A phenylalanine on a helix of the target, a methyltransferase FkbM domain-containing protein, offers an aromatic ring amid a largely polar site, with a glutamate and a lysine about one turn further along. The binder is a nanobody whose starting design reaches this site with all its CDR loops. Every structure and every change in binding described here is computed by a model that judges predicted interfaces, and none is measured.

Target sequence: MVDLNRFEKQIYCQNGEAGILEAIFRRIGTTNKFYVEFGSSFDGSECNTRFFREKRGWSGILMDAEAALPIIGKEFVTAENINFLFEKYKVPGEFDLLSIDIDGNDYWVWKALRAEYSPRVVVIEYNANVPVNRSAVVEYDPHFRWDDTDYYGASLLALTELAATKGYSLLGCESRGINAFFVRNDLVKDNFALRDIQEVYKPPRYEREGGGLGHHPSGRAMKNLR

Starting nanobody: QVQLVESGGRLVQTGGSLRLSCAASGDTFSDLNMGWFRQAPGKEREFVAAISWNGRSTYYADSVAGRFTISRDNAKNTVALQMNSLKPEDTAIYYCAAVRAGSPSAEYRYWGQGTQVTVSS

Residues are numbered sequentially along each chain, without an antibody numbering scheme. Each round makes one or two swaps in the parent, meaning the best design so far, and is compared with it.

Round 1 changes tyrosine 59 to glutamate in CDR2 and proline 104 to lysine in CDR3, and predicted binding is greatly reduced. In the parent, Tyr59 lies against the target's Glu80, Asn81 and Phe84, while Pro104 only grazes the target's Pro70, Ile72, Gly73 and Tyr89. The variant cannot be placed reliably, so its contacts are unknown. Trading an aromatic ring for a negative charge beside Glu80 is a plausible cost, but either swap could be responsible.

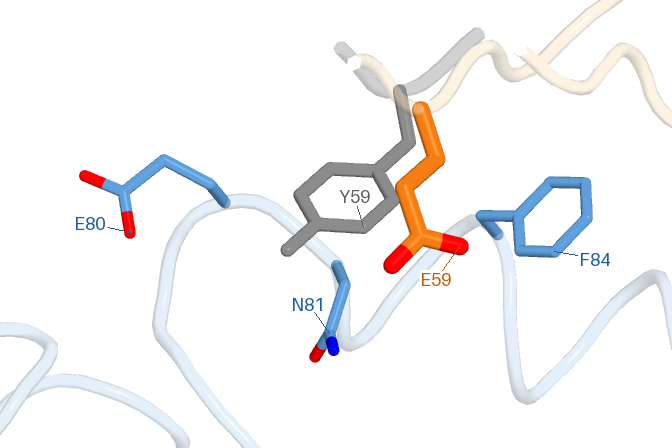
Tyrosine 59 to glutamate, with the old side chain in gray, the new one in orange and the target's Glu80, Asn81 and Phe84 in blue. Dashes in these pictures mark polar contacts in a single prediction; the text follows the consensus of the predictions, so the two can differ.

Round 2 swaps serine 57 to arginine in CDR2, which sharply reduces predicted binding. Ser57 rests on the target's Phe84 and hydrogen bonds to its Arg114 and the backbone of its Asn83. No dependable pose emerges with arginine. It is probably too long for the space serine fills, and it would bring a positive charge close to Arg114.

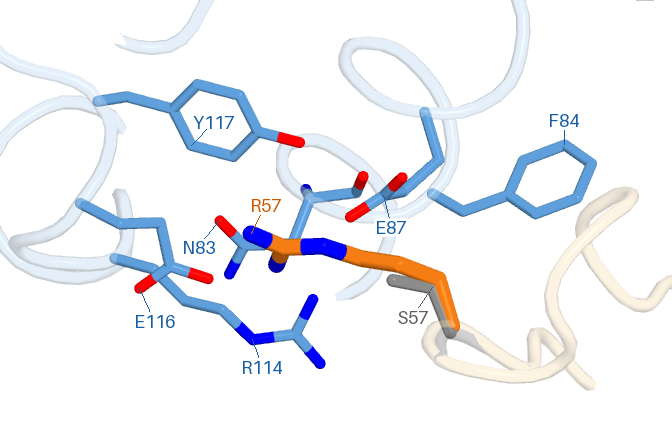
Serine 57 to arginine, laid onto the parent's pose, with the target's Asn83, Phe84, Glu87 and Arg114.

In round 3, serine 52 to proline in CDR2 reduces predicted binding. Proline touches the target's Phe84 and Glu87 just as serine does, and the binder even adds contacts, Asn54 with the target's Glu87 and Ser57 with its Asn83. The contacts therefore do not explain the loss. Proline restricts the backbone and lacks an amide hydrogen, which may suit this loop poorly.

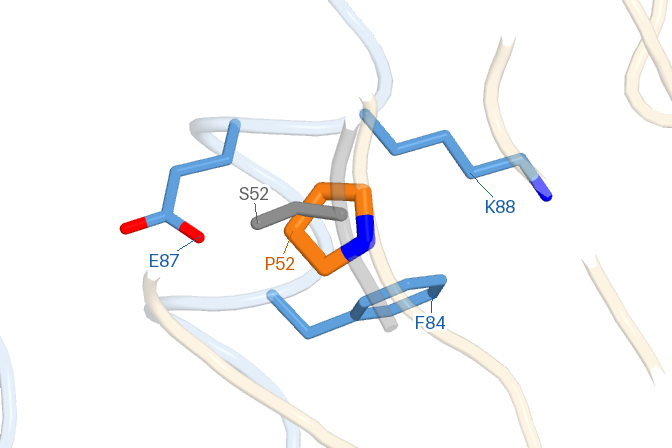
Serine 52 to proline, beside the target's Phe84, Glu87 and Lys88.

Round 4 combines asparagine 33 to glutamate in CDR1 with serine 52 to arginine in CDR2, and predicted binding is greatly reduced. The parent's Asn33 leans on the target's Lys88 and hydrogen bonds to its backbone, while Ser52 sits against the target's Phe84 and Glu87. The variant's placement is uncertain. A charged glutamate cannot donate a hydrogen bond as asparagine can, and arginine may crowd the helix, but the effects cannot be separated. The starting design remains the parent.

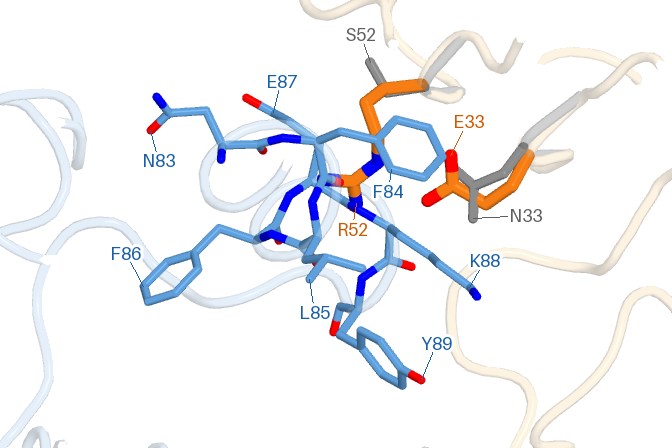
Serine 52 to arginine and asparagine 33 to glutamate, laid onto the parent's pose, with the target's residues from Asn83 to Tyr89.

Round 5 changes asparagine 54 to threonine in CDR2, and predicted binding is improved. Asn54 hydrogen bonds to the target's Glu87; threonine keeps that bond and also nestles against the glutamate. Its short, branched side chain carries a hydroxyl and a methyl close together, which may make it easier to do both. The binder's Tyr59 loses touch with the target's Glu80, but the variant still becomes the parent.

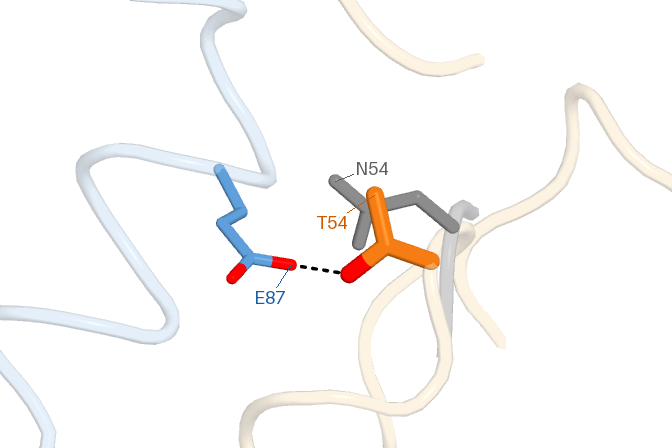
Asparagine 54 to threonine, next to the target's Glu87.

With glycine 102 to glutamine in CDR3, round 6 leaves predicted binding much reduced. Gly102 makes a main-chain hydrogen bond with the backbone of the target's Lys88, and the glutamine variant has no trustworthy pose. Such a close approach may leave no room for a side chain, or may need backbone angles that glycine adopts most easily.

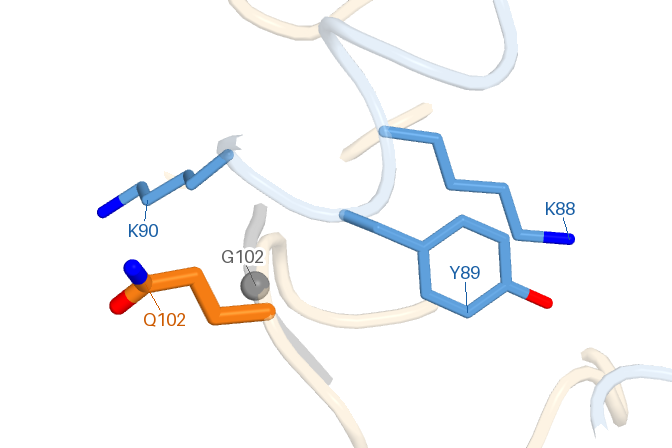
Glycine 102 to glutamine, with the target's Lys88, Tyr89 and Lys90.

Round 7 pairs serine 52 to glycine with tyrosine 59 to threonine, both in CDR2, and improves predicted binding. The parent's Ser52 contacts the target's Phe84 and Glu87 and, in this design, hydrogen bonds to the glutamate. Glycine hardly reaches either, but the backbones of the binder's Trp53, Thr54 and Gly55 now all hydrogen bond to Glu87. Removing the side chain seems to let the loop cup the carboxylate with its amide groups, a common way for proteins to hold an anion.

Meanwhile, Thr59 keeps the tyrosine's contacts with the target's Asn81 and Phe84 and adds a hydrogen bond to the backbone of its Glu80. Either swap or both could account for the gain, and both are carried forward.

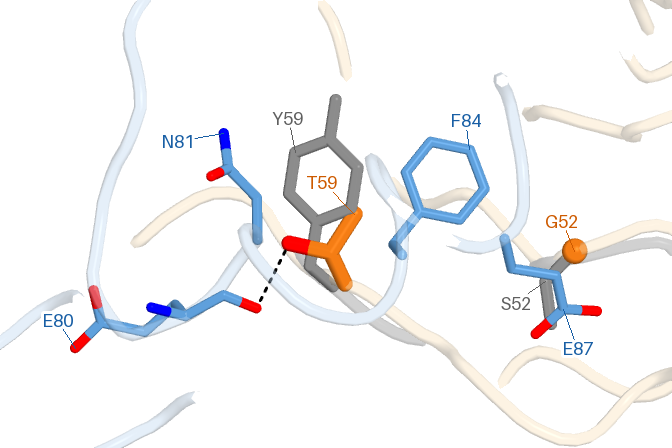
Tyrosine 59 to threonine and serine 52 to glycine, with the target's Glu80, Asn81, Phe84 and Glu87.

Round 8 returns threonine 54 to asparagine, and predicted binding is reduced. Asparagine still touches the target's Glu87 and bonds to it through the backbone, but the side-chain hydrogen bond is gone. A new backbone bond from the binder's Arg56 to Glu87 apparently does not compensate. Threonine is thus preferred in both versions of the loop, perhaps because its hydroxyl is better placed for the glutamate, and it stays.

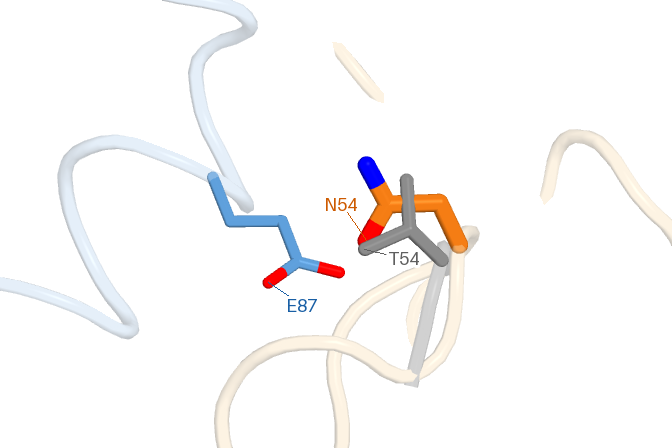
Threonine 54 to asparagine, next to the target's Glu87.

In round 9, alanine 106 to glycine in CDR3 gives improved predicted binding. Glycine gives up alanine's contacts with the target's Gly73 and Lys74 while keeping the backbone hydrogen bond to its Lys88. The gains appear next door: the binder's Ser105 settles against the target's Pro70, bonds with it backbone to backbone, and uses its own main chain to bond to the target's Tyr89. A smaller, more flexible residue probably lets this stretch of loop fit more closely. This variant is the new parent.

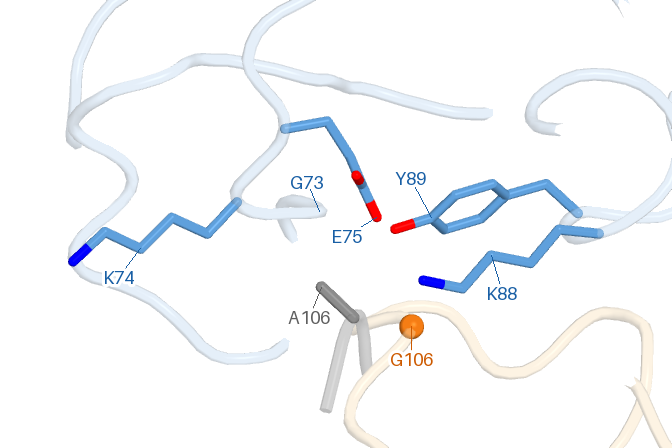
Alanine 106 to glycine, with the target's Gly73, Lys74, Glu75, Lys88 and Tyr89.

Round 10 swaps isoleucine 51 to leucine in CDR2, leaving predicted binding essentially unchanged. Both residues only brush the target's Phe84, so exchanging one hydrophobic isomer for the other alters little at the interface. The parent keeps Ile51.

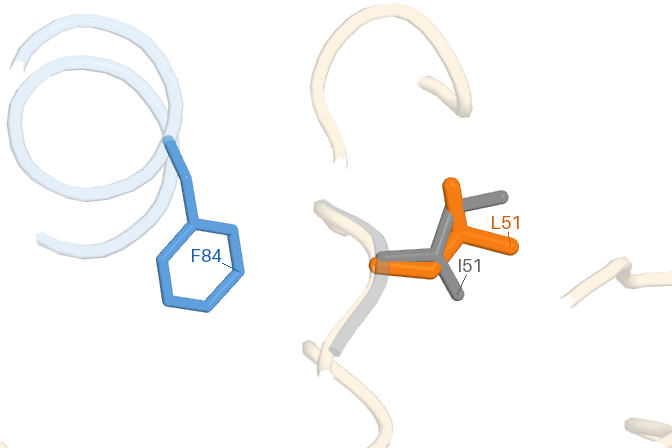
Isoleucine 51 to leucine, near the target's Phe84.

Round 11 takes glycine 106 to arginine in CDR3, and predicted binding is strongly reduced. Gly106 holds the target's Lys88 through its backbone alone, and the model cannot settle on a pose for the variant. Arginine would put bulk and positive charge near the target's Lys74 and Lys88. Together with the preference for glycine over alanine, this suggests a position that favors as little side chain as possible.

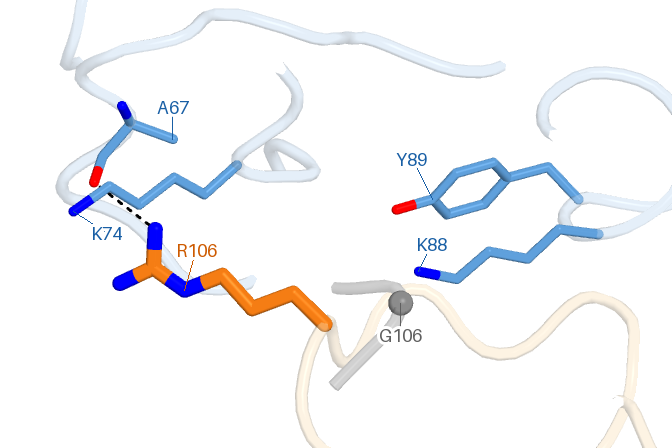
Glycine 106 to arginine, with the target's Ala67, Lys74, Lys88 and Tyr89.

After serine 103 to methionine in CDR3, the swap of round 12, predicted binding is about the same. Methionine, like serine, makes only glancing contact with the target's Tyr89, so its extra length seems to find nothing to hold. The binder's Pro104 picks up a contact with the target's Ile71 to no clear benefit, and the swap is not kept.

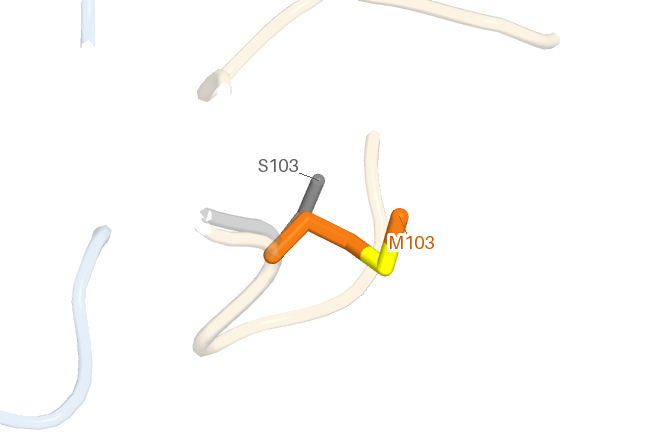
Serine 103 to methionine, with no target residue close enough to be drawn.

Round 13 changes alanine 50 to serine in CDR2 and reduces predicted binding. Both side chains sit against the target's Phe84, so the contacts alone show no cause. A likely one is chemical: a methyl group suits the nonpolar ring, whereas a hydroxyl there must shed water and gains no hydrogen bond to the target in return.

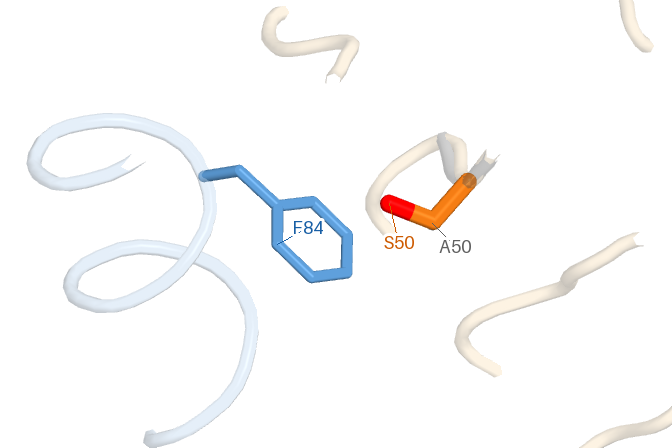
Alanine 50 to serine, beside the target's Phe84.

In round 14, glycine 52 to leucine in CDR2 results in reduced predicted binding. Leucine presses on the target's Phe84, Glu87 and Lys88, and the binder's Pro104 gains contact with the target's Ile71. However, the binder's Asn33 no longer leans on Lys88, its Ala50 leaves Phe84, and its Trp53 loses the bond from its own backbone to Glu87. The larger side chain appears to make its contacts by displacing its neighbors, so Gly52 stays.

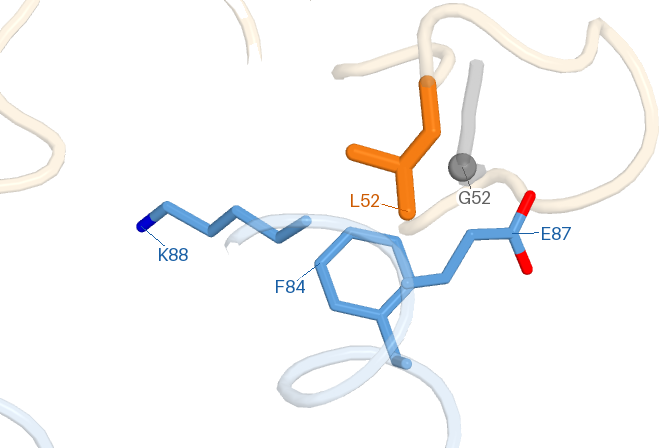
Glycine 52 to leucine, with the target's Phe84, Glu87 and Lys88.

Round 15 swaps arginine 100 to leucine in CDR3, with no appreciable change in predicted binding. Either residue scarcely reaches the target's Lys88, which may be why removing a positive charge here matters so little. The parent retains Arg100.

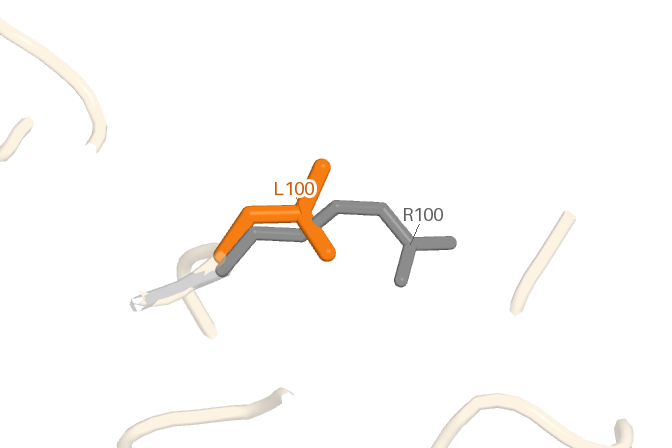
Arginine 100 to leucine, with no target residue near enough to be drawn.

Round 16 changes serine 103 to alanine in CDR3, and predicted binding is effectively unchanged. Alanine skims the target's Tyr89 as serine does. Serine, methionine and alanine all fare alike, suggesting that this side chain contributes little, and Ser103 remains.

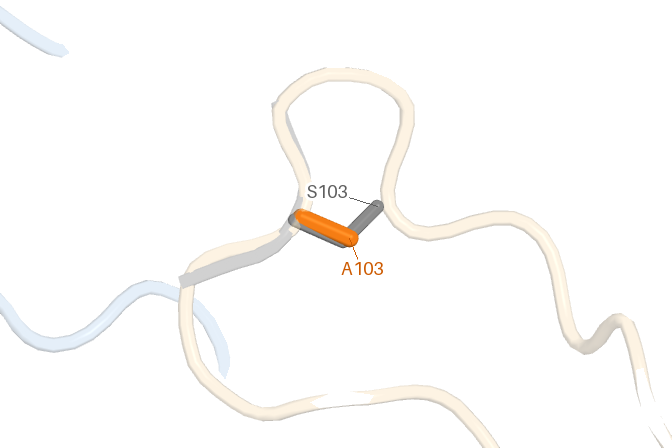
Serine 103 to alanine, with no target residue within drawing range.

The best design overall is the one made in round 9, whose predicted binding is greatly improved over the start and whose interface is modelled with confidence. It carries serine 52 to glycine, asparagine 54 to threonine, tyrosine 59 to threonine and alanine 106 to glycine.

Final nanobody: QVQLVESGGRLVQTGGSLRLSCAASGDTFSDLNMGWFRQAPGKEREFVAAIGWTGRSTTYADSVAGRFTISRDNAKNTVALQMNSLKPEDTAIYYCAAVRAGSPSGEYRYWGQGTQVTVSS

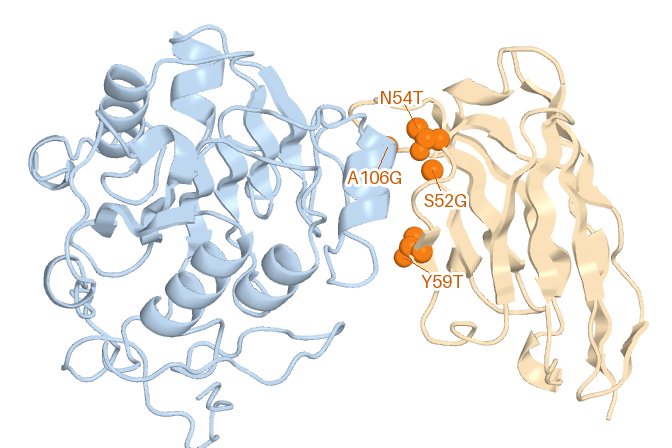
The whole final complex, with the target in pale blue, the binder in pale orange and the side chains that differ from the start as orange spheres.

For this target, the predictions favor small residues that bring the binder's backbone close. CDR2 carries much of the interface, gripping the target's Glu87 with the main chain of Trp53, Thr54, Gly55 and Ser57 and the hydroxyls of Thr54 and Ser57. Around the target's Phe84, they favor a small nonpolar side chain at binder position 50 and a small polar one at 57. Glycine at 52 and threonine at 59 are favored as a pair.

In CDR3, the predictions favor glycine at 102 and 106, where the backbone bonds to the target's Lys88, with Ser105 reaching its Pro70 and Tyr89. The binder's Asn33 also holds Lys88, while Trp53 and Ala101 meet the target's Lys90, Arg56 forms a salt bridge with its Glu116, and the framework's Asp62 bonds to its His143, although none of these supporting residues is tested alone.

The swaps to avoid, by prediction, are proline or bulk at binder position 52, arginine at 57 or 106, glutamine at 102, serine at 50 and asparagine at 54. The paired swaps that put charges at 59 and 104, or at 33 and 52, are also disfavored. Positions 51, 100 and 103 tolerate the swaps tried but gain nothing from them.